# Side-chain changes in a minibinder against an electron transfer flavoprotein subunit

Target sequence: MLRMSRGLPAPAVATPSAPGEYIEIATVTFILSVGRGVGEEANIQQFRDLAETAGATLCCSRPIADSGWLPKSRQVGQSGKVASNCGLYLAMGISGAIQHLAGMKHVGTIVAVNTDPEASIFSVEKYGIVGDMFEIGEALKEALEG

Starting binder sequence: QEEEEEPKYVLRVKGFEEFEEFGKKYEKDSGKDMVYFELTKDQVPKFLPRIIKFFKKGKPFDFAWVLFRILNQ

The target is an electron transfer flavoprotein subunit alpha/FixB family protein from Betaproteobacteria, possibly a single domain of it. The binder has 73 residues. Every structure and outcome described here is a computed prediction, with nothing measured.

In the starting design, the binder's first strand pairs with the target strand running from Tyr127 to Val130. The binder's first helix lies across a largely nonpolar target surface that includes Phe30, Leu88, Val111, Ile129, Ile136 and Leu140. Two acidic target residues, Glu125 and Glu135, form salt bridges with binder Arg12 and Lys8, respectively. All changes are made in the binder, each on the best design so far.

## 1. Lys8Thr

Lys8Thr, in the first strand, makes a far poorer predicted binder than the starting design. Threonine is short and uncharged, so it cannot replace lysine's salt bridge to target Glu135, and the mutant has no reliable placement on the target. The starting interface may depend on that charge pair. The change is dropped.

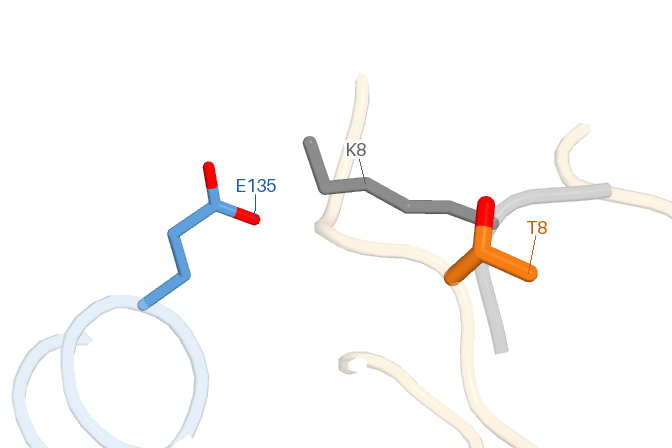
Lys8Thr laid onto the earlier design's pose, with the old side chain in gray, the new one in orange and target Glu135 in blue. Throughout, dashed lines are the polar contacts of just the one model drawn; the discussion ignores those that don't recur across predictions.

## 2. Ile52Leu

With Ile52Leu, in the first helix, the mutant is a poorer predicted binder than the starting design. Isoleucine rests against target Phe30 and Leu140, whereas the leucine version cannot be positioned with confidence. The two side chains differ only in branching, which suggests that shape matters on this patch. Ile52 stays.

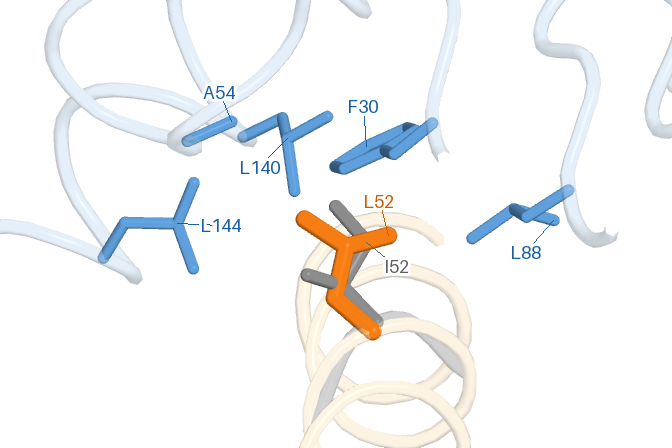
Ile52Leu with target Phe30, Ala54, Leu88, Leu140 and Leu144.

## 3. Pro49Lys

Pro49Lys, also in the first helix, yields a far better predicted binder. Proline touches target Leu140. Lysine instead lies against Ala143 and Leu144 and hydrogen bonds to the Ala143 backbone. Elsewhere, binder Phe16 gains contact with target Lys126 and binder Lys41 forms a salt bridge with target Glu135, while binder Val10 stops packing against target Val130.

Lysine's long arm and terminal amine plausibly suit the end of a target helix, where backbone carbonyls are exposed. Removing proline may also make the binder helix more regular. This mutant becomes the best design so far.

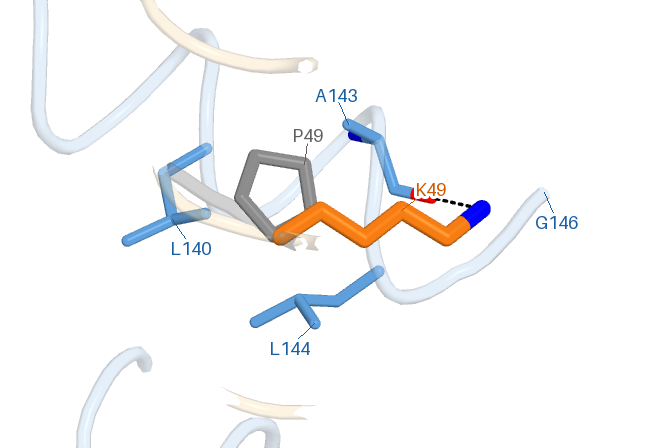
Pro49Lys with target Leu140, Ala143, Leu144 and Gly146.

## 4. Val10Ile

The Val10Ile mutant is about as good a predicted binder as the best design so far. Either residue pairs with target Val130 through a backbone hydrogen bond. That strand pairing does not involve the side chain, which may be why an extra methyl group adds nothing. Val10 is retained.

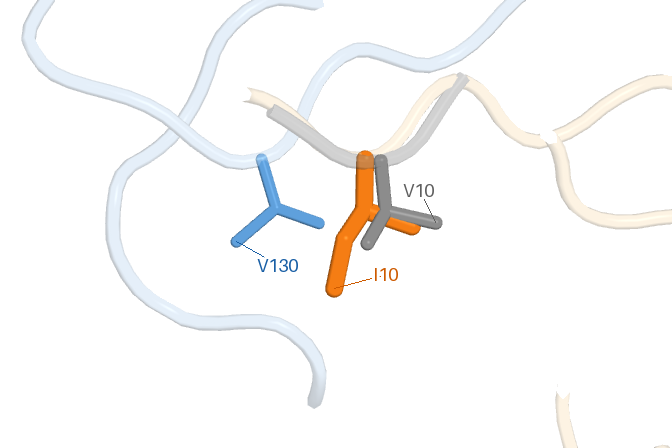
Val10Ile beside target Val130.

## 5. Tyr9Phe, Lys14Leu, Phe47Glu and Phe61Leu

Together, Tyr9Phe, Lys14Leu, Phe47Glu and Phe61Leu give a far poorer predicted binder. In the strand, Phe9 keeps tyrosine's packing but lacks its hydrogen bond to target Glu135. Leu14 touches target Ser123 and loses the backbone hydrogen bonds that Lys14 makes with target Lys126.

Target Tyr127 loses its contacts with binder positions 13, 47 and 61. Glu47, in the helix, finds no stable partner, and Leu61, in a loop, meets target Thr109 instead. Binder Phe16 also leaves Lys126. Stripping the nonpolar cover from Tyr127 is a likely cost, though no single change can be blamed. None is kept.

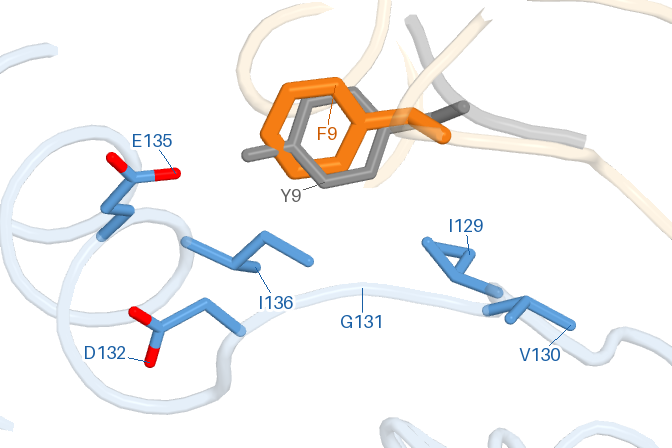
Tyr9Phe with target Ile129, Gly131, Glu135 and Ile136.

## 6. Leu11Gln, Phe47Leu, Ile52Met and Phe61Asn

Combining Leu11Gln, Phe47Leu, Ile52Met and Phe61Asn produces a much poorer predicted binder. In the best design so far, Leu11 grazes the target strand, Phe47 and Phe61 lie against target Tyr127, and Ile52 meets target Phe30, Leu140 and Leu144. The mutant gives no trustworthy model of the complex. Lost aromatic rings, added polarity and a new shape at position 52 could each contribute, and all four changes are discarded.

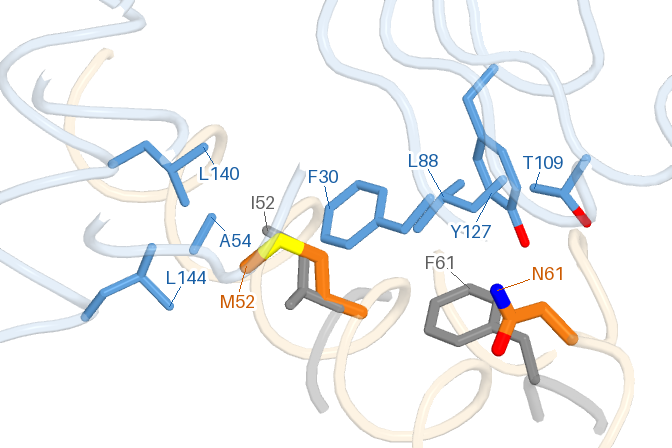
Ile52Met and Phe61Asn with target residues including Phe30, Thr109, Tyr127, Leu140 and Leu144.

## 7. Leu11Ile

Leu11Ile results in a poorer predicted binder. Leucine only brushes target residues 127 to 129, while isoleucine packs against Ile129. However, the backbone hydrogen bond between binder Lys14 and target Lys126 disappears. The local gain may come at the expense of pairing further along the strand, and Leu11 stays.

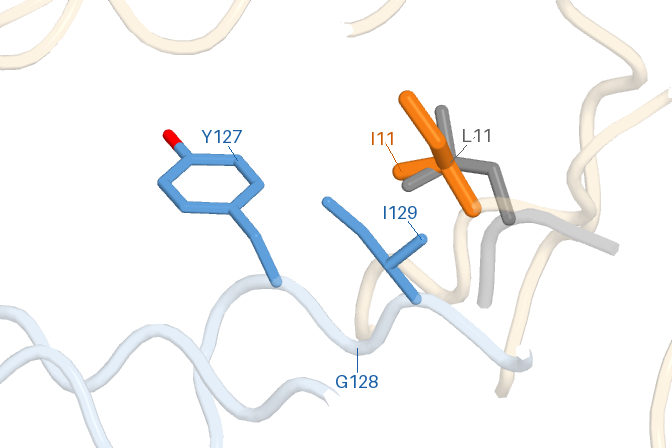
Leu11Ile with target Tyr127, Gly128 and Ile129.

## 8. Leu11Lys

Leu11Lys is a poorer predicted binder than the best design so far. Lysine makes no lasting contact where leucine had a faint one, and the binder shifts on the target. Binder Tyr9 loses its packing against target Gly131 and Ile136 and its hydrogen bond to Glu135. A charge may be hard to accommodate beside this uncharged stretch of target strand. The change is set aside.

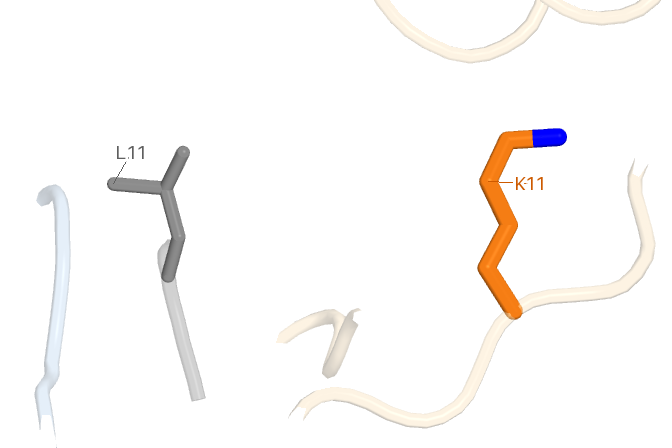
Leu11Lys, with the old binder laid onto the new pose and no target residue near enough to draw.

## 9. Lys41Phe

Lys41Phe, in the first helix, leaves the design neither a better nor a poorer predicted binder. Phenylalanine gives up the salt bridge to target Glu135 but still lies against that residue and also reaches Ala139. Binder Phe16 loses touch with target Lys126. New packing seems to offset what is lost, and the best design so far keeps Lys41.

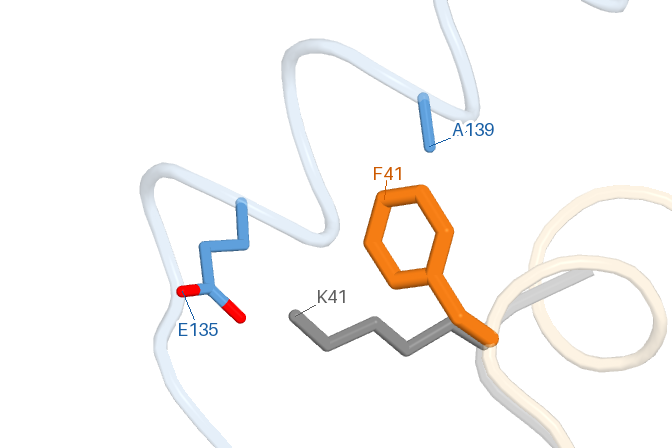
Lys41Phe with target Glu135 and Ala139.

## 10. Val13Phe

Val13Phe, in the first strand, gives a poorer predicted binder. Both side chains contact target Tyr127, but target Lys126 loses its backbone hydrogen bond with binder Lys14 and its contact with binder Phe16. The ring may be too bulky to sit here without disturbing its neighbours. It is not adopted.

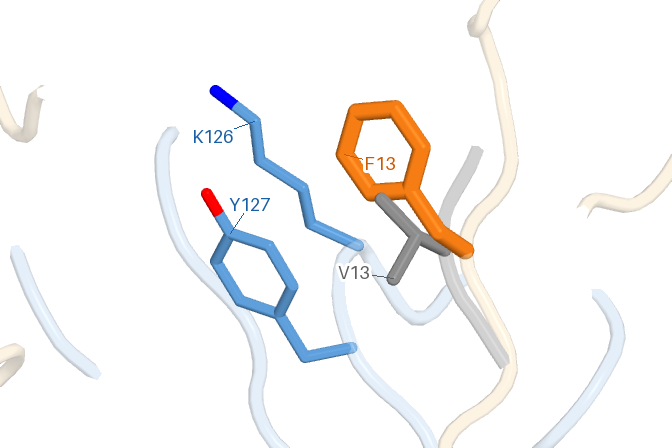
Val13Phe with target Lys126 and Tyr127.

## 11. Val13Ile

The Val13Ile mutant is a poorer predicted binder as well. Contact with target Tyr127 persists, while the Lys14 backbone bond and the Phe16 contact from the binder to target Lys126 are again lost. Isoleucine keeps valine's branching and adds just one carbon, so the fit here appears tight. Valine remains.

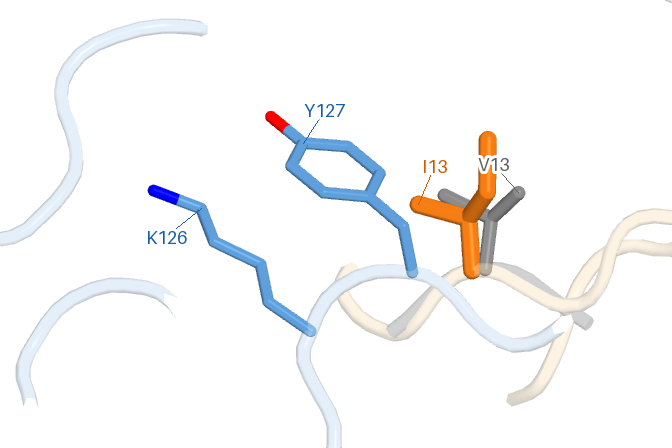
Val13Ile beside target Lys126 and Tyr127.

## 12. Phe16Tyr

Phe16Tyr, in the loop after the first strand, makes a comparable predicted binder. Phenylalanine rests against target Lys126, whereas tyrosine has no consistent contact with the target. This suggests that the loop contact is worth little by itself. The change is not carried forward.

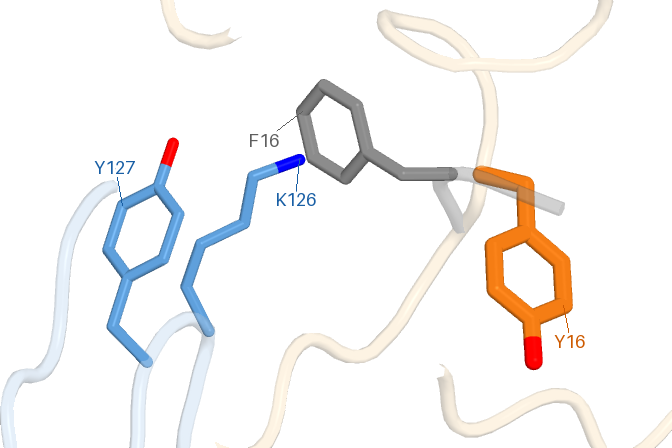
Phe16Tyr with target Lys126 and Tyr127.

## 13. Val13Tyr

With Val13Tyr, the design is a poorer predicted binder. Tyrosine still touches target Tyr127, but binder Phe16 no longer packs against target Lys126, nor binder Lys41 against target Glu135. The Lys14 backbone bond is not lost this time, so its breakage cannot explain every result at position 13. Excess bulk is the more consistent inference, and Val13 stays.

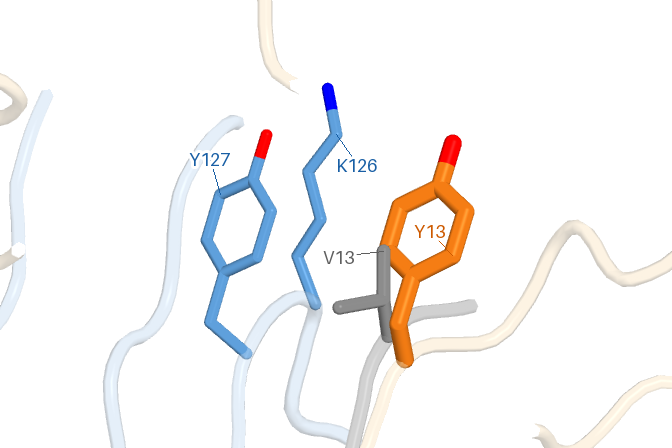
Val13Tyr with target Lys126 and Tyr127.

## 14. Lys56Met

As a predicted binder, the Lys56Met mutant is about level with the best design so far. Lysine, late in the first helix, hydrogen bonds to the backbone of target Ala54. Methionine cannot do so and leans on target Phe30 instead. The polar and nonpolar contacts look like an even trade, and Lys56 is retained.

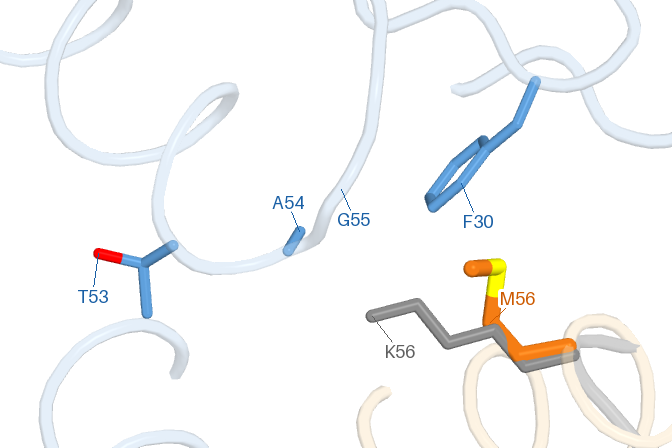
Lys56Met with target Phe30, Thr53, Ala54 and Gly55.

## 15. Phe16Met, Lys49Arg, Ile52Val and Phe61Asp

The mutant carrying Phe16Met, Lys49Arg, Ile52Val and Phe61Asp is a poorer predicted binder. Arg49 reproduces lysine's contacts with target Ala143 and Leu144. The smaller Val52 keeps target Phe30 and Leu144 but no longer reaches Leu140. Met16 and Asp61 lose the contacts with target Lys126 and Tyr127, respectively, and binder Ile51 leaves target Val111.

Thinner nonpolar packing at positions 52 and 61 is a plausible cause, but these changes are not tested separately. None is carried forward.

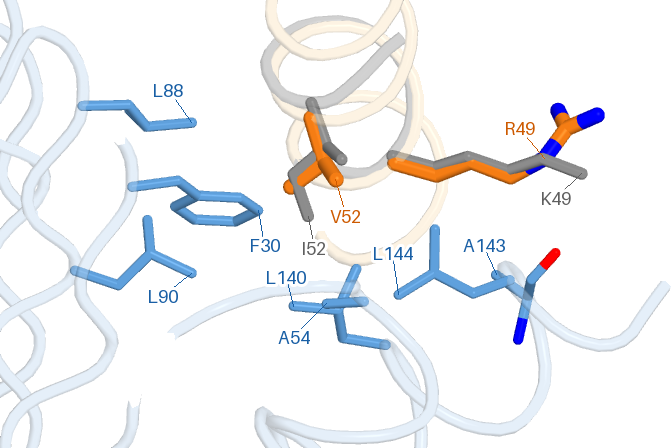
Ile52Val and Lys49Arg with target residues including Phe30, Leu140, Ala143 and Leu144.

## 16. Phe16Ile

Phe16Ile gives an essentially equivalent predicted binder. Isoleucine only skims target Lys126, where phenylalanine packs against it. As with tyrosine, weakening this contact has no evident cost, which points to a tolerant loop position. Phe16 stays.

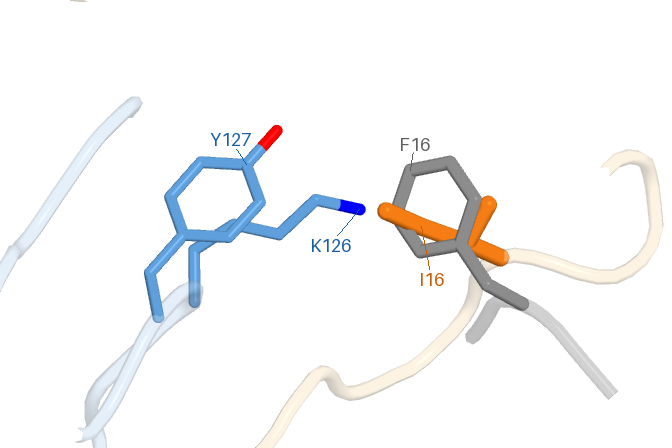
Phe16Ile with target Lys126 and Tyr127.

## 17. Val13His

Val13His makes a poorer predicted binder. Histidine keeps the contact with target Tyr127, but target Lys126 loses its backbone bond to binder Lys14 and its packing with binder Phe16. Aliphatic, aromatic and polar replacements all fall short of valine, and all are larger, so size is the likely common factor. The change is dropped.

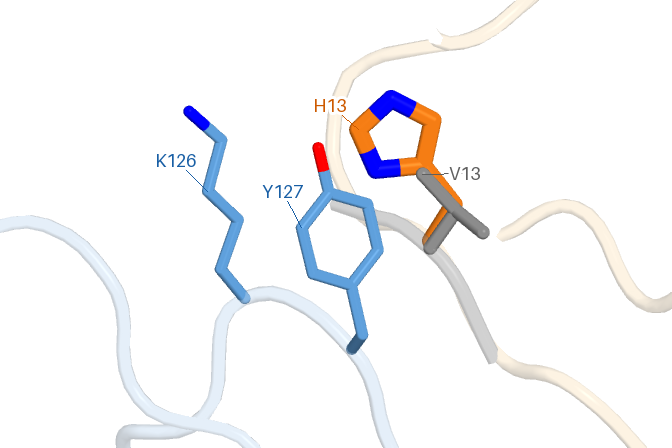
Val13His beside target Lys126 and Tyr127.

## 18. Lys8Thr, Tyr9Leu, Gly31Lys and Lys41Phe

Together, Lys8Thr, Tyr9Leu, Gly31Lys and Lys41Phe give a better predicted binder, and all four are kept. Leu9 retains only tyrosine's contact with target Ile136, giving up Ile129, Gly131 and the hydrogen bond to Glu135. Phe41 trades the Glu135 salt bridge for packing across target Glu135, Ile136 and Ala139. Neither position 8 nor loop position 31 engages the target steadily, before or after.

Leu9 and Phe41 may form a joint nonpolar cover for Ile136, but the contacts do not establish where the gain comes from, and Lys41Phe alone makes no clear difference. Lys8Thr, so costly in the starting design, is perhaps tolerated because Lys8 no longer holds its salt bridge in the Pro49Lys background.

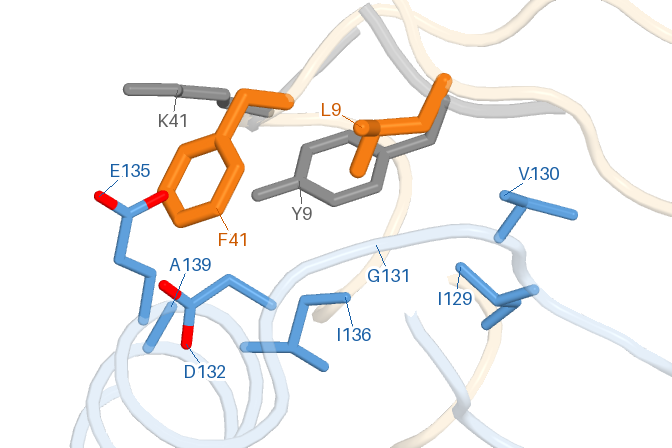
Tyr9Leu and Lys41Phe with target residues including Ile129, Gly131, Glu135, Ile136 and Ala139.

## The best design and what the target wants

Best design overall: QEEEEEPTLVLRVKGFEEFEEFGKKYEKDSKKDMVYFELTFDQVPKFLKRIIKFFKKGKPFDFAWVLFRILNQ

This design carries Lys8Thr, Tyr9Leu, Gly31Lys, Lys41Phe and Pro49Lys. It is a far better predicted binder than the starting design, and its interface is modelled with confidence.

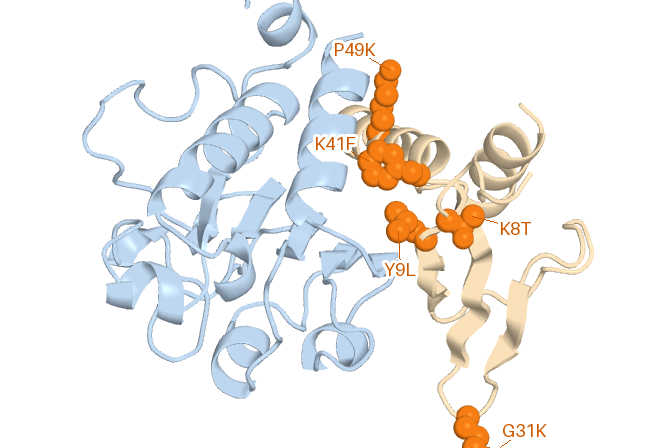
The whole final complex, with the target in pale blue, the binder in pale orange and the side chains that differ from the start as orange spheres.

The predictions favor a binder strand that pairs through the backbones of Val10, Arg12 and Lys14 with target Val130, Gly128 and Lys126, with Arg12 also bridging to target Glu125. They prefer leucine at position 11 and the small valine at 13. Val13 joins binder Phe47, Ile51, Phe61 and Phe63 in a nonpolar shell around target Tyr127.

Along the binder helix, the favored design covers the target's hydrophobic surface with Val44, Leu48, Ile51, Ile52 and Phe55. Of these only position 52 is varied, and isoleucine fares best. The clearest single gain is lysine in place of proline at 49, reaching target Ala143 and Leu144. Leucine at 9 and phenylalanine at 41 are favored as part of a combination, while positions 10, 16 and 56 accept the single changes tried.

The predictions argue against enlarging position 13, putting isoleucine or lysine at 11, and swapping Ile52 for leucine. They also disfavor every combination that removes the ring at 47 or 61. An added contact is no guarantee of a better predicted binder, and a change that is costly in one design can be carried by another.